# Side-chain swaps in an antibody Fv against an HPr family protein

A loop phenylalanine, with helices on one side and a cluster of acidic residues on the other, marked this site on the HPr family phosphocarrier protein of Ferrimonas aestuarii. The binder was an antibody Fv.

Target sequence: MSLTRRLKVVNRLGLHARAATRLAQVANSFDAEIEVSHGDQQASANSVLALLMLQTCQGEEVEVHCSGEQAEQAMDAITTLFSSRFDEED

Starting design: VH: EVQLVQSGAEVKKPGASVKVSCEASGYTFTNYIINWVRQATGQGPEWMGWMLMLVGKPGYAQKFQGRVTLTGDTSISTAYMELSSLRSEDTAVYYCARLSFRDRSGRPTRNILWGRGTLVTVSS VL: DIVMTQSPSILSASVGDRVTITCRASQTVSNYLAWYQQKPAEAPKLLIYKASTLQSGVPSRFSGSGSGTEFTLTISSLQPDDFGIYYCQQSLGGKWNFGQGTKVEIK

All structures and binding changes here were computed from predicted interfaces, not measured. Numbering is sequential along each chain, and residues not marked heavy-chain or light-chain are the target's.

At the start, that phenylalanine, Phe30, lay among heavy-chain Ile33, Leu52 and Phe101. CDR-H2 covered the helical surface, while heavy-chain Arg110 paired with the target's Asp31 and Glu69. Each step made two swaps in the best design so far and was judged against it.

1. We begin with isoleucine in place of heavy-chain Phe101 and arginine in place of heavy-chain Pro108, both in CDR-H3; binding rose sharply, per the model. The isoleucine kept the ring's contacts with Phe30 and Asp31 but gave up Ser29 and Gln70. The proline had made no steady contact, whereas the arginine formed a salt bridge with Asp31. Extra positive charge plausibly suited this acidic patch, though neither swap was tested alone. Both were carried forward.

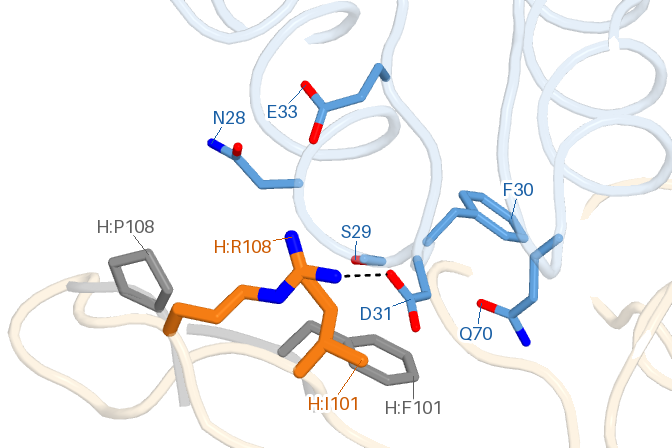
Isoleucine at heavy-chain 101 and arginine at 108 (old side chains gray, new orange), with target Asn28, Ser29, Phe30, Asp31, Glu33 and Gln70 in blue. Throughout, dashed lines are the polar contacts of just the one model drawn; the description keeps to bonds found in a majority of the models.

2. The variant with tyrosine in place of heavy-chain Leu52 and glycine in place of light-chain Ser91 was predicted to lose affinity. In CDR-H2, the tyrosine kept Phe30, reached Val26 and hydrogen-bonded to Ser29, but left Gln73. In CDR-L3, glycine removed the serine's hydrogen bond to Glu69, which may have outweighed the ring's new contacts. Neither swap was kept.

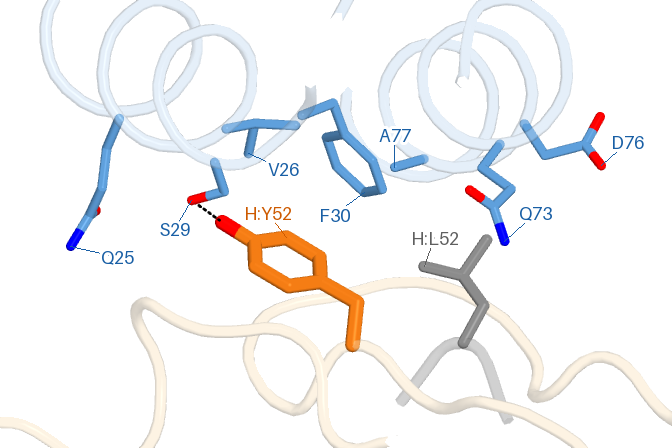
Tyrosine replacing heavy-chain Leu52, with target Val26, Ser29, Phe30 and Gln73.

3. With aspartate in place of heavy-chain Gly56 and tyrosine in place of light-chain Leu92, computed affinity fell. Neither glycine nor aspartate steadily engaged the target. The leucine had only grazed Glu69, while the tyrosine lay against Met1 and hydrogen-bonded to its backbone. Elsewhere, heavy-chain Asn31 lost its hydrogen bonds to Arg22 and Ser29, so the cost may have been indirect. The pair was dropped.

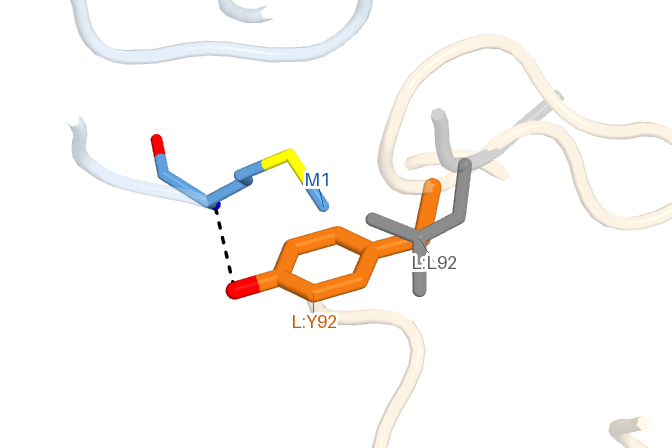
Tyrosine replacing light-chain Leu92, with target Met1.

4. With threonine in place of heavy-chain Ile33 and tyrosine in place of light-chain Leu92, modelled affinity moved upward. The smaller threonine, in CDR-H1, kept Phe30 and released Gln73, and heavy-chain Trp50 now reached Phe30 too. The tyrosine again rested on Met1. Since it had also featured in step 3, its partner swap probably made the difference, perhaps by letting neighbours settle around Phe30. This became the best design so far.

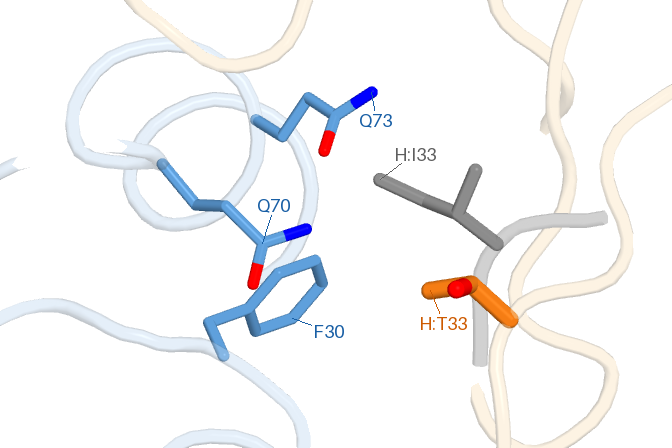
Threonine replacing heavy-chain Ile33, with target Phe30, Gln70 and Gln73.

5. After leucine went in place of heavy-chain Ile101 and valine in place of light-chain Tyr32, the binder showed a large predicted loss in affinity. The isoleucine had by now covered Ser29, Phe30 and Asp31, and the CDR-L1 tyrosine Gly68 and Glu69. The variant could not be placed reliably on the target, so no new contacts explained the loss. It was discarded.

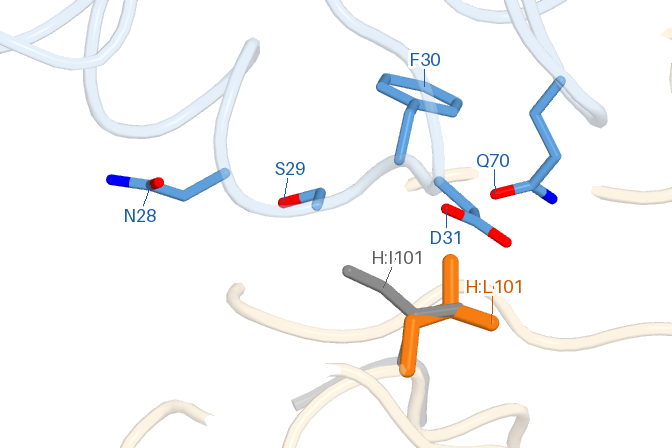
Leucine replacing heavy-chain Ile101, with target Ser29, Phe30 and Asp31.

6. This step tried threonine in place of heavy-chain Ile101 and tryptophan in place of light-chain Ser91; modelled binding dropped steeply, and both were rejected. No trustworthy arrangement emerged. Threonine offered less hydrophobic surface for Phe30, and tryptophan put a bulky ring where a small hydroxyl had bonded to Glu69, but blaming either would be conjecture.

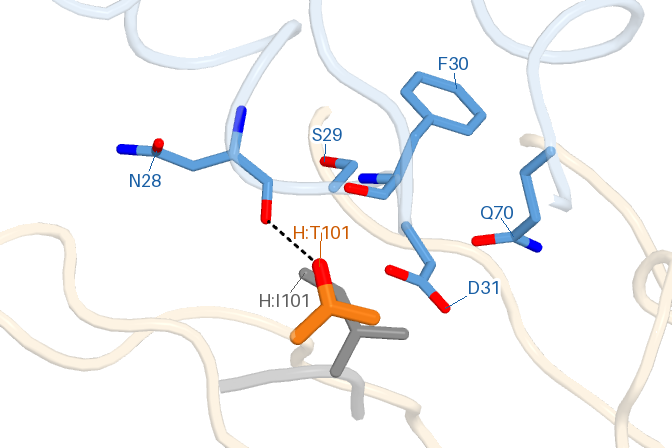
Threonine replacing heavy-chain Ile101, with target Ser29, Phe30 and Asp31.

7. The variant with isoleucine in place of heavy-chain Val55 and lysine in place of heavy-chain Arg102 was predicted to lose much affinity. Valine had fitted against Val26, Ala77 and Thr80, yet the larger isoleucine met only Ala77. Lysine did not reproduce the arginine's hydrogen bond to the Asn28 backbone. Salt bridges to Asp31 and Glu69 were also lost elsewhere, and a new one to Asp76 apparently did not compensate. Neither swap stayed.

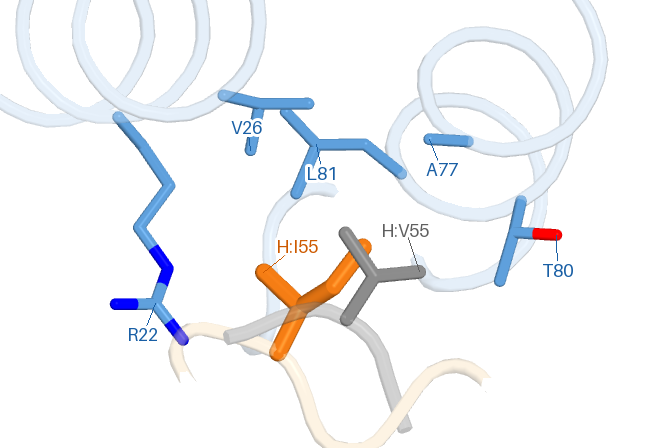
Isoleucine replacing heavy-chain Val55, with target Val26, Ala77 and Thr80.

8. For asparagine in place of heavy-chain Trp50 and lysine in place of light-chain Ser91, computed affinity fell a long way. The lysine exchanged a hydrogen bond to Glu69 for a salt bridge, attractive on paper. But the tryptophan had lain across Phe30 and Gln73, and asparagine merely brushed Gln73. Losing that broad ring seemed the likelier cause, although the pair was tested, and rejected, together.

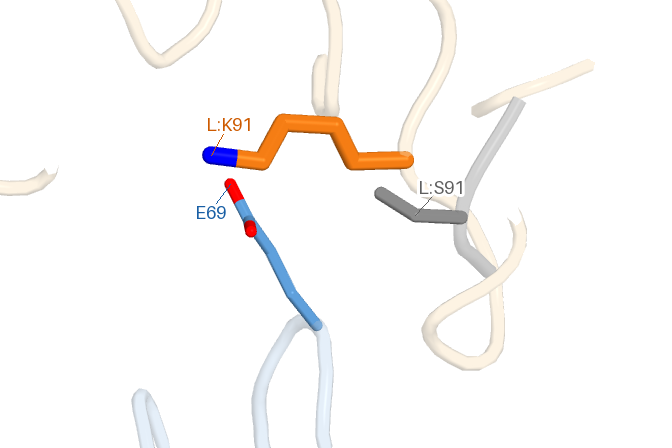
Lysine replacing light-chain Ser91, with target Glu69.

9. With lysine in place of heavy-chain Thr33 and valine in place of light-chain Tyr92, predicted affinity moved sharply downward. The lysine kept Phe30 and added hydrogen bonds to Gln70 and the Ser29 backbone. The valine lost Met1, and neighbouring light-chain Gly93 lost its backbone bond to Glu72. Either those losses or the cost of burying a charge beside Phe30 could have been responsible. Both swaps were set aside.

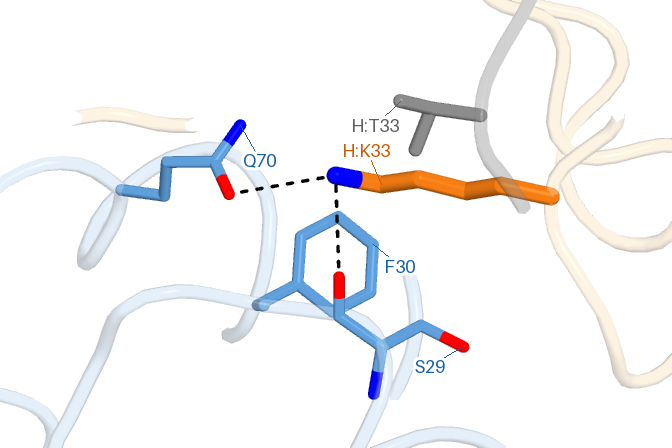
Lysine replacing heavy-chain Thr33, with target Ser29, Phe30 and Gln70.

10. After aspartate went in place of heavy-chain Leu54 and phenylalanine in place of light-chain Tyr92, the model showed a large loss in affinity. The leucine had leaned on Gln25 and Val26 while its backbone bonded to Arg22; aspartate only skimmed Arg22 and Asp87. Phenylalanine still met Met1, which pointed toward the missing leucine, though salt bridges to Asp31 and Glu69 also disappeared elsewhere. Neither was retained.

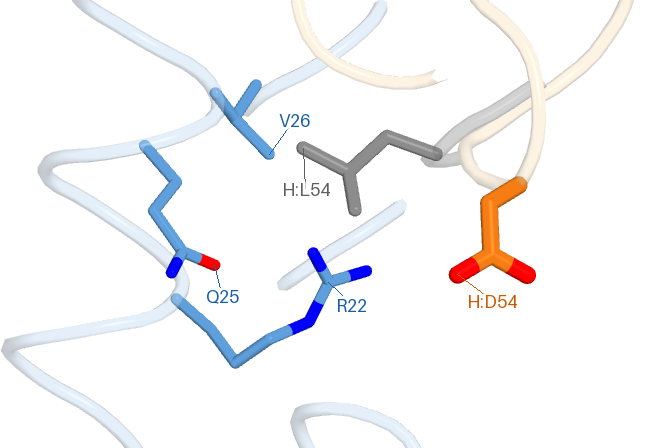
Aspartate replacing heavy-chain Leu54, with target Arg22, Gln25 and Val26.

11. This step tried phenylalanine in place of heavy-chain Ile101 and glutamate in place of light-chain Tyr92; binding dropped heavily, per the model. The restored ring touched Phe30, Asp31 and Gln70 but not Ser29. The glutamate hardly reached Met1 or Glu69, and light-chain Lys50 lost its salt bridge to Glu69. An acid probably suited this acidic edge poorly, so the result could not settle which residue was better at heavy-chain 101. The pair was dropped.

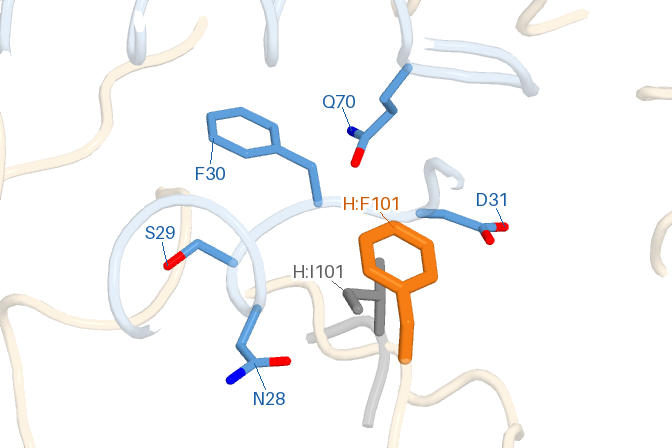
Phenylalanine replacing heavy-chain Ile101, with target Ser29, Phe30, Asp31 and Gln70.

12. The variant with asparagine in place of heavy-chain Ile101 and phenylalanine in place of light-chain Tyr32 was expected to bind far more weakly, and was not kept. The swaps made a partner of Phe30 polar and removed a hydroxyl from the ring beside Gly68 and Glu69. Without a dependable complex, there were no contacts to show which mattered.

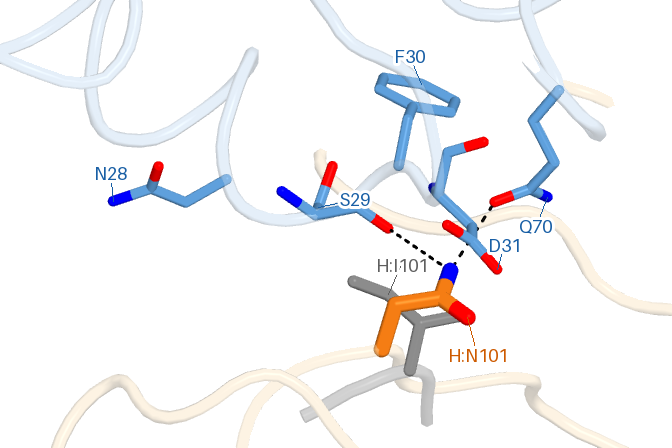
Asparagine replacing heavy-chain Ile101, with target Ser29, Phe30 and Asp31.

13. For isoleucine in place of heavy-chain Leu52 and phenylalanine in place of light-chain Tyr92, computed affinity fell steeply. The leucine had sat against Ser29 and Phe30, the tyrosine against Met1. Moving a branch point and deleting a hydroxyl looked mild, yet the binder's position became uncertain, leaving the result unexplained. The best design so far stood.

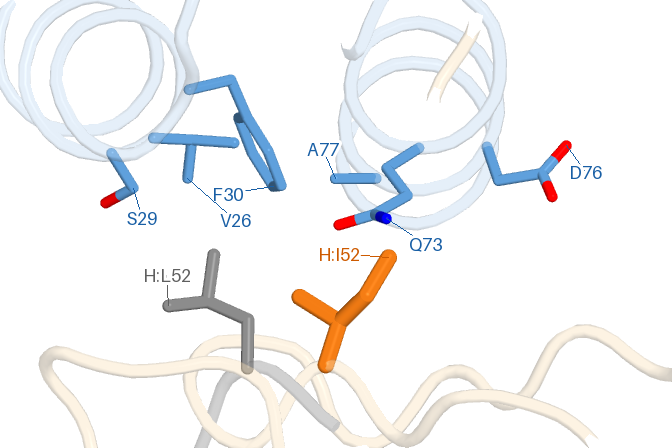
Isoleucine replacing heavy-chain Leu52, with target Val26, Ser29, Phe30 and Gln73.

14. With leucine in place of heavy-chain Arg110 and arginine in place of light-chain Gly93, modelled affinity moved far downward. The original arginine had bridged Asp31 and Glu69, which leucine cannot do, and the glycine had bonded backbone to backbone with Glu69, Glu72 and Gln73. Disturbing either could have been costly, but no reliable structure was available to check. Both were rejected.

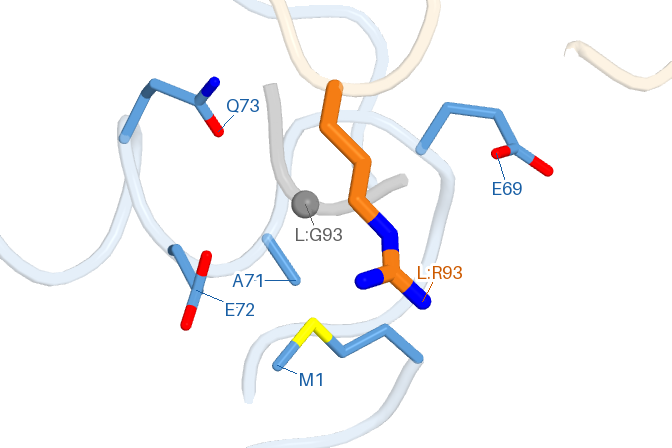
Arginine replacing light-chain Gly93, with target Met1, Glu69, Glu72 and Gln73.

15. After threonine went in place of heavy-chain Leu52 and arginine in place of light-chain Gly93, the binder showed a large predicted loss in affinity. Threonine kept Phe30 but lost Ser29. The arginine reached Met1, formed a salt bridge with Glu72 and held a backbone bond to Gln73, but the glycine's backbone pairing with Glu69 and Glu72 was gone. That close approach may have needed a residue without a side chain. Neither swap stayed.

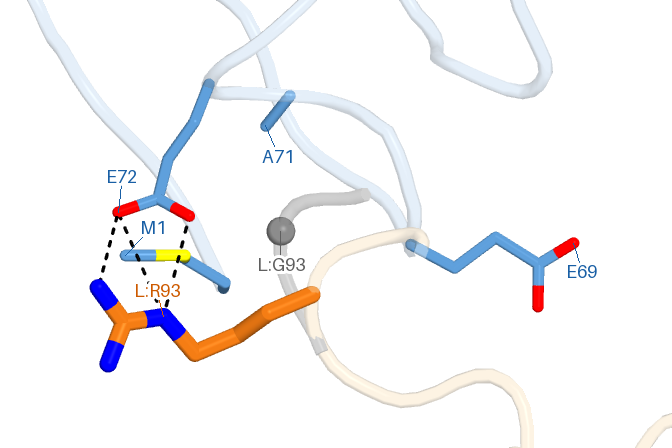
Arginine replacing light-chain Gly93, with target Met1, Glu69, Ala71 and Glu72.

16. This step tried aspartate in place of heavy-chain Leu54 and lysine in place of light-chain Tyr32; computed binding dropped sharply. The binder shifted on the target. The aspartate gave up the leucine's helix contacts and ended near Asp87, where like charges presumably repelled. The lysine gained a salt bridge with Asp31 but abandoned the tyrosine's contacts with Gly68 and Glu69. The pair was discarded.

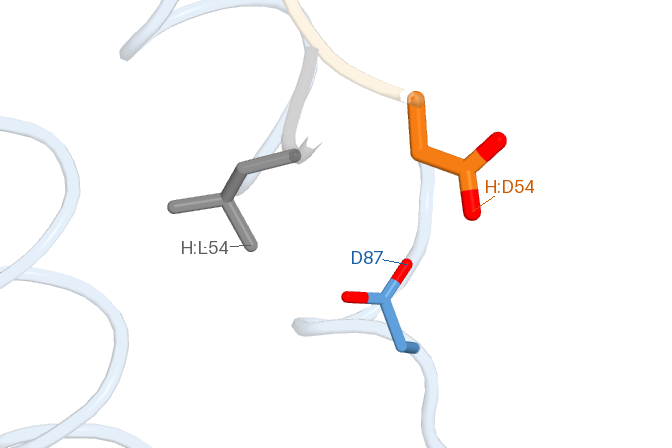
Aspartate replacing heavy-chain Leu54, with target Asp87 and the old binder laid onto the new pose.

The overall best design came from step 4. It carried heavy-chain Thr33, Ile101 and Arg108 with light-chain Tyr92, had a confidently modelled interface, and was predicted to bind far better than the start.

Final design: VH: EVQLVQSGAEVKKPGASVKVSCEASGYTFTNYTINWVRQATGQGPEWMGWMLMLVGKPGYAQKFQGRVTLTGDTSISTAYMELSSLRSEDTAVYYCARLSIRDRSGRRTRNILWGRGTLVTVSS VL: DIVMTQSPSILSASVGDRVTITCRASQTVSNYLAWYQQKPAEAPKLLIYKASTLQSGVPSRFSGSGSGTEFTLTISSLQPDDFGIYYCQQSYGGKWNFGQGTKVEIK

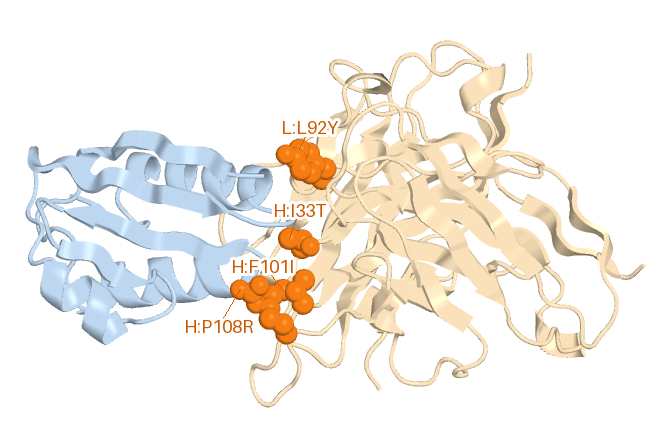
The final complex, target pale blue and binder pale orange, with side chains that differ from the start as orange spheres.

Because swaps came in pairs, preferences at single positions remained inferences. Around the target's Phe30, the predictions favored a closely fitted, largely hydrophobic rim of heavy-chain Trp50, Leu52 and Ile101, with a small threonine at heavy-chain 33. Against the helices, they favored aliphatic heavy-chain Leu54 and Val55, and an arginine at heavy-chain 102 to reach the Asn28 backbone.

For the acidic patch of Asp31, Glu33 and Glu69, they favored positive charge from heavy-chain Arg108 and Arg110 and light-chain Lys50. Alongside, they favored tyrosines at light-chain 32 and 92, a small hydroxyl at light-chain 91, and glycine at light-chain 93 for backbone pairing.

They argued against acids at heavy-chain 54 or light-chain 92, against polar or reshaped replacements in the hydrophobic rim, and against giving up snug packing or backbone hydrogen bonds for a new salt bridge.